Student: A tyrosine in one of the target's loops lies against the binder's second helix. The target is a DUF4919 domain-containing protein from Chitinophagaceae, and the binder is a 70-residue miniprotein.

Target sequence: MKQLIMLLCICATLQVHAQEFDEFKPASKESQAYHAYRLKVTTPPYELATVKALIAKIETRDNDNGDYEAIGELPADIYNKLSLRAKFTYNMINPEYYAQNCDIPMPIQDEHKKIFGALLSAYPEQYWSKRQVAFFKDNKDSVMSIMKESILRSKRIGVNYKEAIVDMNAVEMIPFLQEFYLIDKKDHDILTIFLLLMKENKYEPLLKSATYKKLYSDQSIYNAYIDYNAANEALILERVNDFYKNYKR

Starting binder: MKTPKEQILEKLIFIIEQGFNLKNFIKQFKFLKRKYKRLSDEQVFQMVVYQFYLMLFYPEEYAKYRKLLR

This is the structural model for those sequences.
């Protein structure tokens, strides 16, 4: 059997400034553990068994965007009858658009010592459909309330929840996220959410900062980072507090 | 010392020298553009170049993490 590695492929790295990006090097055990931690999803508990049974009955169909792309959606009449909480559960565990051989986030050297400018994807071969994005945006206040309840129960802000917070431009989540971050300061991607929310809302002190230049300038790549240290942490927290204080709803 | 953009250009040259599948590259680029709405075209291009580089030059490591997504 010959194995030709033919993949439509995907992956991710690095860097800002004059850092070396030349050769792949295996990440340490600590960085691999942090990478796995970053990728954990939160599974909502609301009508979960019912929602899973419905998902198991979905027949996938081809979509128009190309080979190996599919749609796995509930019929609209079934979806529309779901309660708000059941829709939340469904949408958080079943992004309806699928493509094979997609985004595979590999661990990065010293990943646990970094704050990235972007989040990892919750479901590498899937992304939310138009109706799922509409659900989050049209029900933003309810979604934020359900998320807080779920996070307090699970003790986890999963990567799928983080992605939704950014997609909703959920500035109102900042106090909750900050309190959660400060419990153990382990989840550097909460700091990334603050950066992304400030960037989305064009918060000028960030836009003019050295941090922005490192993460989001024309010289930055998709996985740009800054060092996780006391100075960078303090700058992000100070800026997000100032941003939130002056944010008009 | 090379910038991240110069490093991506070098990796593009490496994958071109290996005769990569342009149709698959374009399919992947279009997919990631739909998925990553907040990334620029240049950022998505960088992602695809690096992904093809890893598949071609580090296929065993790539396959290892592909399995973990299943």
């Amino acid at each position: 059997m010959k194995q030709l590695i033919m993949l439509l492929c995907i992956c991710a790295t690095l860097q800002v400034h004059a850092q070396e990006f030349d050769e792949f090097k295996p990440a340490s055990k600590e960085s691999q553990a942090y990478h796995a931690y970053r990728l954990k999803v939160t599974t909502p508990p609301y009508e979960l068994a019912t929602v899973k049974a419905l998902i198991a009955k979905i027949e996938t169909r081809d979509n128009d965007n190309g080979d190996y792309e599919a749609i796995g959606e509930l019929p609209a009449d079934i979806y529309n009858k779901l309660s708000l909480r059941a829709k939340f559960t469904y949408n958080m565990i079943n992004p309806e658009y699928y493509a094979q051989n997609c985004d595979i986030p590999m661990p990065i050297q010293d990943e646990h010592k970094k704050i990235f400018g972007a989040l990892l994807s919750a479901y590498p071969e899937q992304y939310w459909s138009k109706r799922q994005v509409a659900f989050f945006k049209d029900n933003k206040d309810s979604v934020m309330s359900i998320m807080k309840e779920s996070i307090l129960r699970s003790k986890r802000i999963g990567v799928n929840y983080k992605e939704a917070i950014v997609d909703m431009n959920a500035v109102e989540m900042i106090p909750f996220l900050q309190e959660f971050y400060l419990i153990d300061k382990k989840d550097h991607d909460i700091l990334t959410i603050f950066l992304l929310l400030m960037k989305e809302n064009k918060y000028e002190p960030l836009l003019k900062s050295a941090t922005y230049k490192k993460l989001y300038s024309d010289q930055s790549i998709y996985n740009a980072y800054i060092d996780y240290n006391a100075a960078n942490e303090a700058l992000i927290l100070e800026r997000v507090n100032d941003f939130y204080k002056n944010y008009k709803r | 010392m090379k910038t991240p953009k110069e490093q991506i250009l070098e990796k593009l040259i490496f994958i071109i020298e290996q005769g990569f599948n342009l149709k698959n590259f374009i399919k992947q680029f279009k997919f990631l553009k739909r998925k990553y709405k907040r990334l620029s075209d240049e950022q998505v291009f960088q992602m695809v170049v690096y992904q093809f580089y890893l598949m071609l030059f580090y296929p065993e490591e790539y396959a290892k993490y592909r399995k973990l997504l299943r």

Tutor: That is the target's Tyr127. Residues are the binder's unless I assign them to the target. All structures and binding effects here are computed and would need experiments to confirm. Each round mutates the incumbent, the best design so far.

Student: Is K35V/Y65L expected to enhance or reduce affinity?

Tutor: Expected to reduce it. Lys35, in helix 2, hydrogen-bonds to the target's Ser121 and the backbone of Tyr123, Pro124 and Gln126. Valine's side chain cannot, and the binder shifts. Leu65 keeps the tyrosine's contacts, so I suspect position 35.

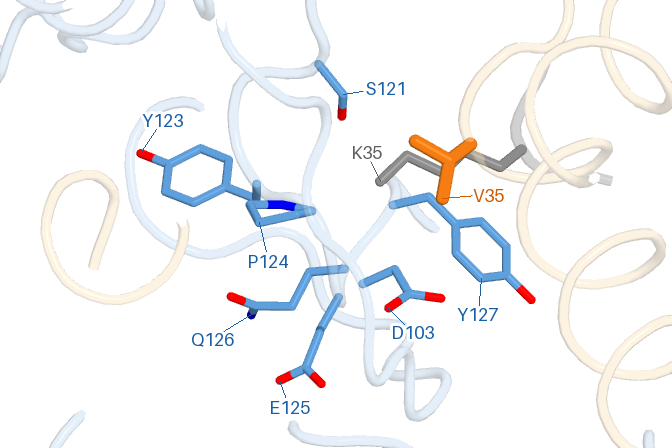
K35V near target Ser121 and Tyr127, with the old side chain gray, the new orange and target residues blue. Here and below, any dashes link polar atoms that lie close in one sampled model; a bond that most other predictions lack is treated as absent in the text.

Student: Assume R34K/M47I is introduced. Is binding predicted to drop?

Tutor: Yes, predicted to drop. Lys34 trades arginine's salt bridge with target Glu69 for one with Asp67, and loses the hydrogen bond to target Tyr127. Ile47, in helix 3, still meets target Tyr222. Either mutation could be responsible.

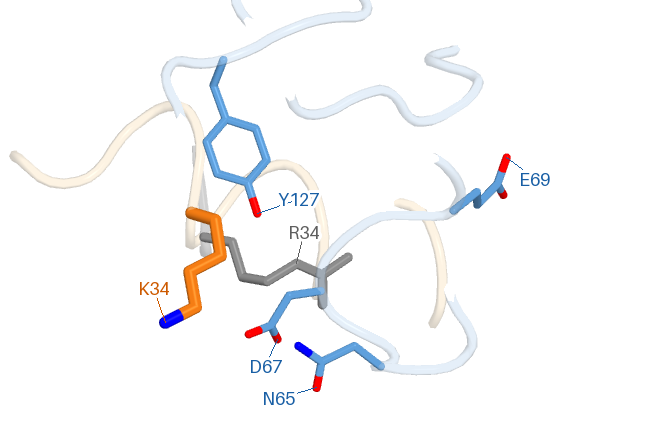
R34K with target Asp67, Glu69 and Tyr127.

Student: After Y36G/R66N, does predicted binding go down?

Tutor: Yes, steeply, and no reliable binding arrangement emerges. Glycine removes the loop side chain that hydrogen-bonds to target Asp103. Asparagine, in helix 4, lacks the charge that pairs Arg66 with target Glu125.

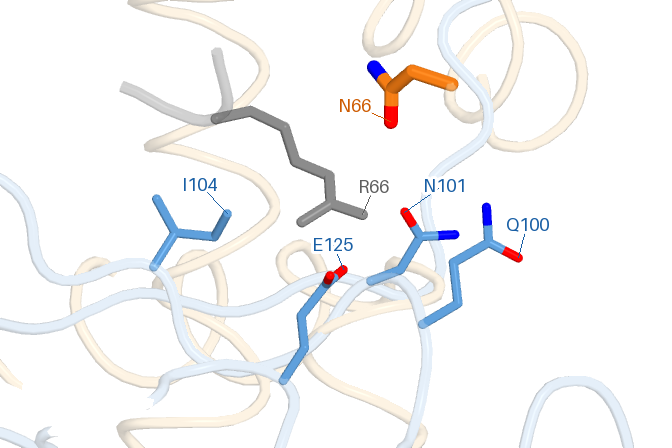
R66N overlaid on the incumbent's pose, near target Ile104 and Glu125.

Student: Is M1I/M47F a weaker or stronger partner in the model?

Tutor: Apparently neither, so the incumbent stays. Position 1 has little contact either way. Phe47 keeps target Tyr222 and adds Asp103, but the binder shifts, gaining some contacts and losing others.

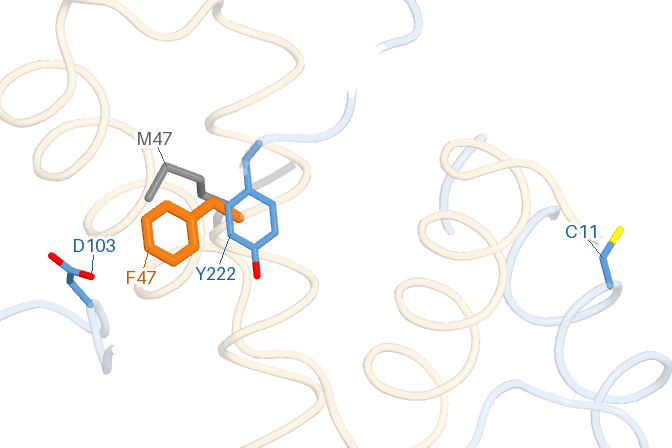
M47F with target Asp103 and Tyr222.

Student: Does Q7L/M47V reduce predicted affinity?

Tutor: Yes, greatly, leaving the binder's placement uncertain. Gln7, in helix 1, hydrogen-bonds to the backbone of target Phe21, which leucine's side chain cannot do. Valine also offers less reach toward target Tyr222.

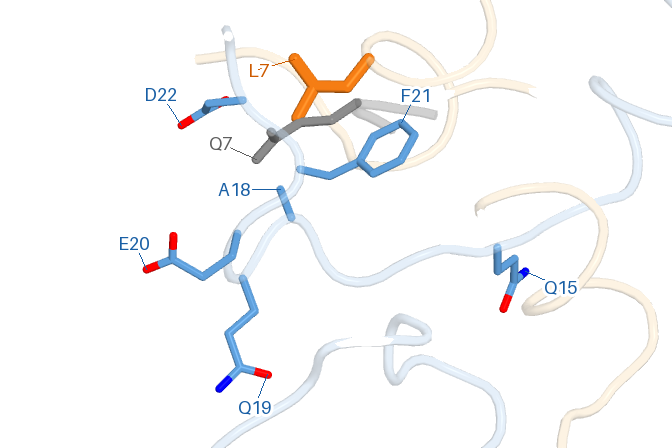
Q7L near target Phe21.

Student: Is F31Y/Y50R likely to strengthen binding?

Tutor: No, it is predicted to weaken it. Tyr31 adds a hydrogen bond to the backbone of target Pro124, and Arg50 leaves target Phe21 to bond with Tyr222. Lys35, however, loses target Gln126 and Tyr127. Perhaps the new bonds do not repay the lost packing.

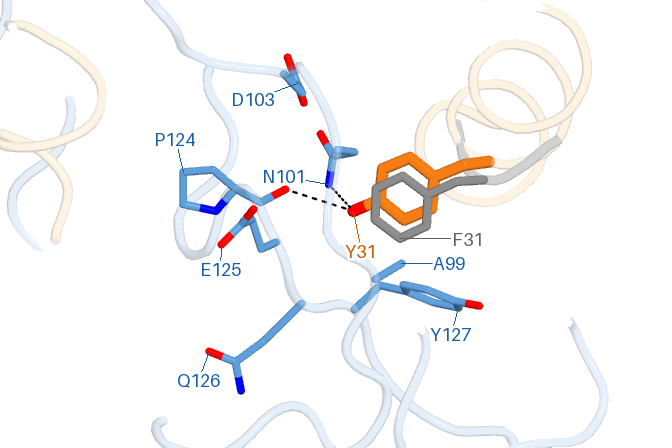
F31Y with target Ala99, Asn101, Pro124 and Tyr127.

Student: Is Q7R/K11L/R38F/Y53N expected to enhance or reduce affinity?

Tutor: Expected to reduce it sharply, with no dependable model of the complex. Gln7 and Lys11 both lie against target Phe21, and phenylalanine cannot replace Arg38's salt bridge with target Asp167. Tyr53 has no lasting target contact. The effects cannot be separated.

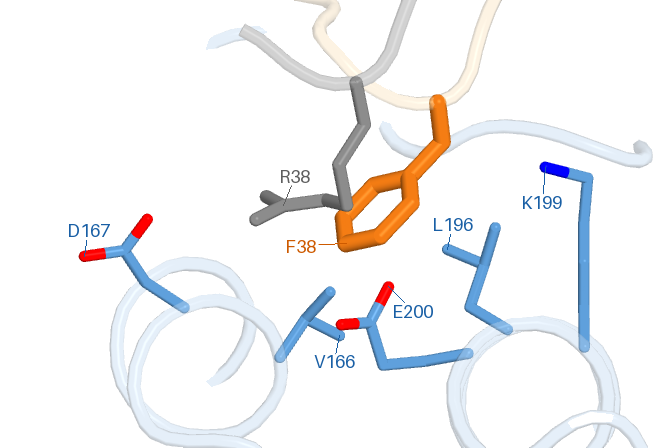
R38F near target Val166 and Asp167.

Student: Suppose we introduce K37E/Q46R. Is binding predicted to drop?

Tutor: Yes, a long way, and the docking becomes uncertain. Lys37 has no stable partner, though reversing its charge might repel this acidic surface. Gln46 rests against target Ile221, where arginine may be too bulky.

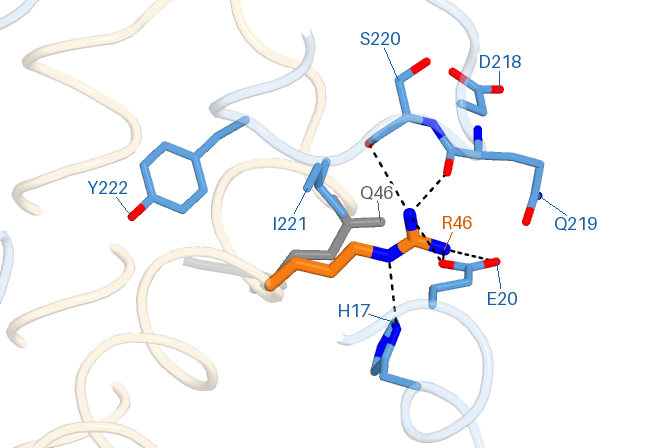
Q46R near target Ile221 and Tyr222.

Student: With I8K/K35M/Q51E/Y58W, does predicted binding go down?

Tutor: Yes, heavily, with no trustworthy placement. Methionine lacks Lys35's hydrogen-bonding amine, Lys8 brings charge to target Phe21, and Glu51 may repel target Asp103. Trp58 enlarges the ring facing target Phe24. Any could contribute.

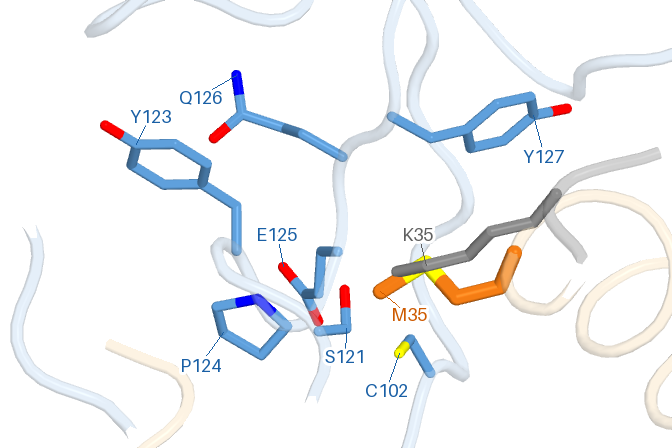
K35M near target Ser121, Tyr123, Pro124 and Gln126.

Student: Is I8V/Q46R a weaker or stronger predicted partner?

Tutor: Much weaker, it appears, and its position is unresolved. Valine shortens the side chain facing target Phe21. Arg46 now features in two large losses, which makes it suspect, though it never appears alone.

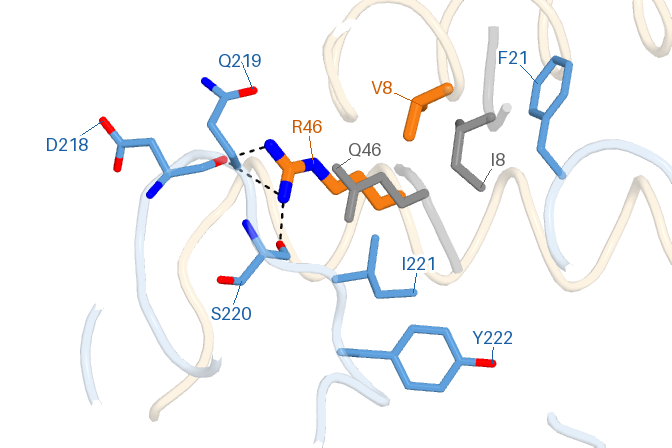
Q46R and I8V near target Phe21, Ile221 and Tyr222.

Student: Does Q7E/M47I reduce computed affinity?

Tutor: Yes, severely, and no convincing complex forms. Ile47 accompanies a milder loss earlier, so I suspect Glu7. It lacks glutamine's hydrogen-bond donor and sits near the target's acidic Glu20 and Asp22.

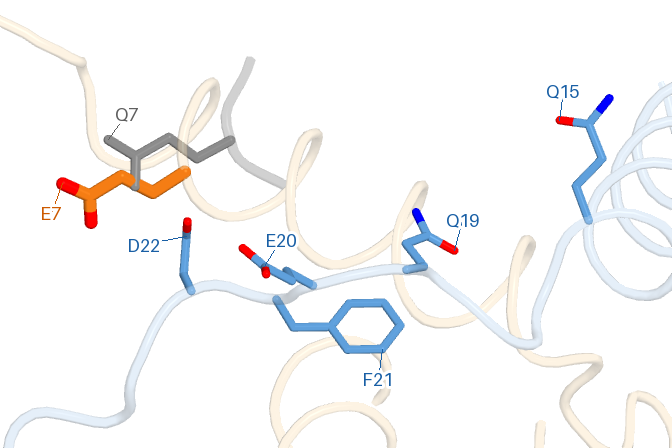
Q7E near target Glu20, Phe21 and Asp22.

Student: Is L54F/E61Y likely to strengthen binding?

Tutor: Yes, the prediction improves, making this the incumbent. Phe54 keeps leucine's contacts with target Phe24 and Met106. In helix 4, Tyr61 extends beyond target Phe24 to Pro26 and Met106, and hydrogen-bonds to the backbone of Ala27 and Pro107. A ring plausibly suits this nonpolar patch better than a carboxylate.

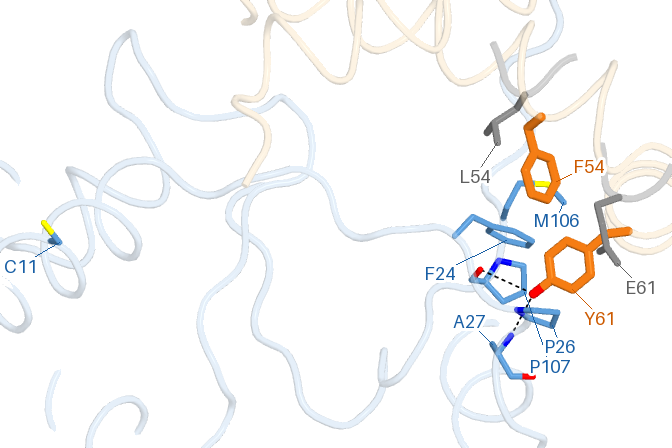
E61Y and L54F with target Phe24, Pro26, Met106 and Pro107.

Student: Is Q18K/Y36R/Q46N/L69V expected to enhance or reduce affinity?

Tutor: Expected to enhance it, and all four carry forward. Arg36 replaces tyrosine's hydrogen bond to target Asp103 with a salt bridge and bonds to the backbone of target Leu119. Asn46 retains only target Tyr222, Val69 meets target Ile104 and Pro124, and Lys18 has no regular partner. The binder shifts, bringing Lys5 to target Asp218's backbone while Gln7 loses its bond. Arg36 is a plausible but unproven cause.

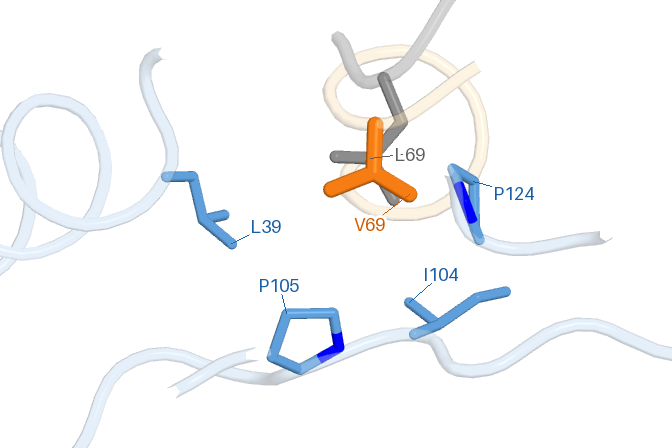
L69V with target Ile104, Pro105 and Pro124.

Student: Assume R38H/Y65Q is introduced. Is binding predicted to drop?

Tutor: No, it is predicted to rise, so this becomes the incumbent. His38 keeps target Val166 but gives up the salt bridge to Asp167. Gln65 keeps target Met106 and Pro107 but loses a hydrogen bond to Gln32. These losses don't explain the gain, though new contacts elsewhere, such as Arg36 against target Leu120, might.

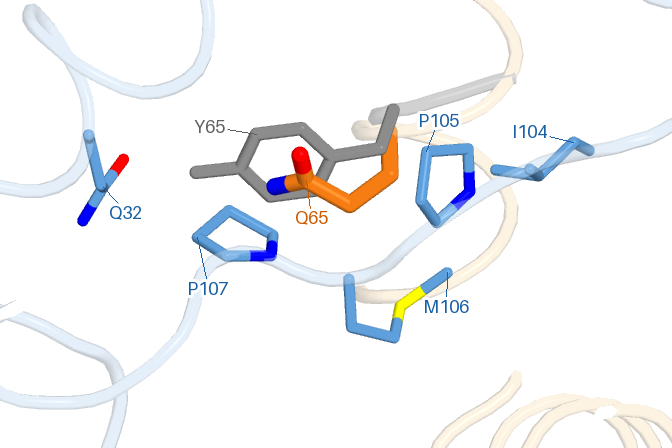
Y65Q with target Gln32, Met106 and Pro107.

Student: After N24Q/F54L, does predicted binding go down?

Tutor: No, it stays about level, and the incumbent stands. Position 24 only grazes target Asn101 either way, and Leu54 still meets target Phe24 and Met106. This suggests that Tyr61 matters more than Phe54 in their joint gain.

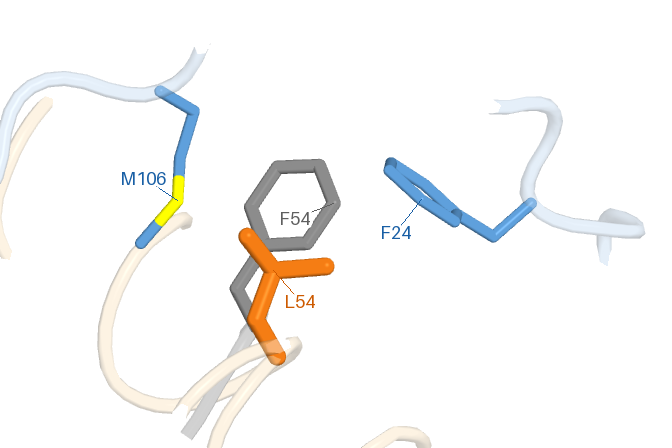
F54L with target Phe24 and Met106.

Student: Is F14L/R34K/L39W/Y58F a weaker or stronger partner in the model?

Tutor: Far weaker, it appears. Phe58 loses tyrosine's hydrogen bond to the backbone of target Phe24. Leu14 and Lys34 keep their predecessors' partners, while Trp39 presses against target Ala118 and Tyr222. The contacts hardly explain so large a fall.

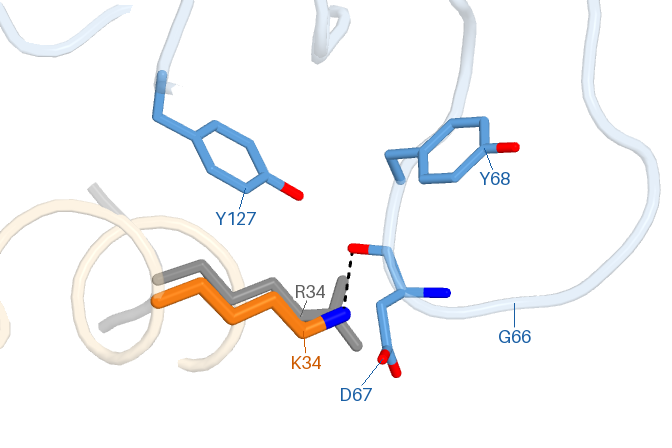
R34K with target Asp67 and Tyr127.

Student: Does R36S/H38R reduce predicted affinity?

Tutor: Yes, substantially. Ser36 only brushes target Ser121, losing the Asp103 salt bridge and the Leu119 backbone bond. Arg38 regains target Asp167, evidently without compensating. Together with Gly36 earlier, this suggests that position 36 needs a long side chain.

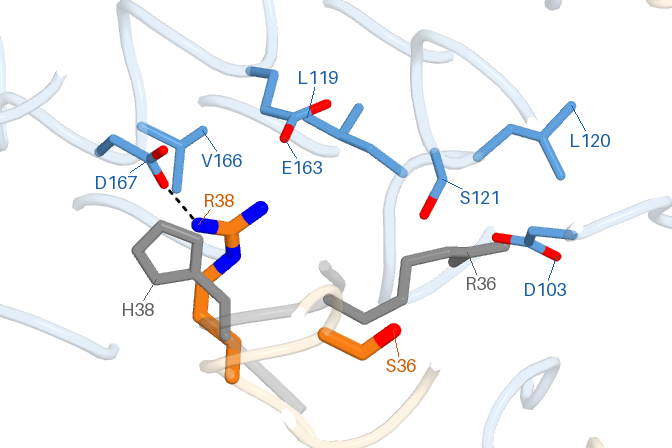
H38R and R36S with target Asp103, Leu119, Ser121 and Asp167.

Student: Which design is best overall?

Tutor: The one carrying Q18K/Y36R/R38H/Q46N/L54F/E61Y/Y65Q/L69V. It is predicted to bind far better than the start, with a confidently modelled interface.

Final binder: MKTPKEQILEKLIFIIEKGFNLKNFIKQFKFLKRKRKHLSDEQVFNMVVYQFYFMLFYPEYYAKQRKLVR

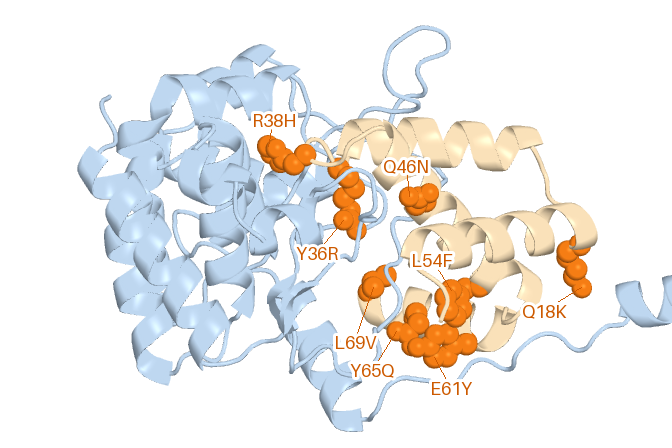
The final complex, with the target pale blue, the binder pale orange and mutated side chains as orange spheres.

Student: What does this target want from a binder?

Tutor: The predictions favor long, positive side chains along its loops: Lys35 for target Ser121 and the neighboring backbone, Arg36 for target Asp103, Arg34 by target Asp67 and Tyr127, and Arg66 for target Glu125. Phe31 also packs against target Tyr127.

At the target's Phe24 and Met106, they favor tyrosines at 58 and 61, with leucine or phenylalanine at 54. The target's Phe21, Ile221 and Tyr222 take nonpolar packing from Ile8, Phe14, Met47 and Tyr50.

They disfavor designs with a nonpolar residue at 35, a small one at 36, arginine at 46 or a replacement for Gln7, although each of those changes comes with other mutations.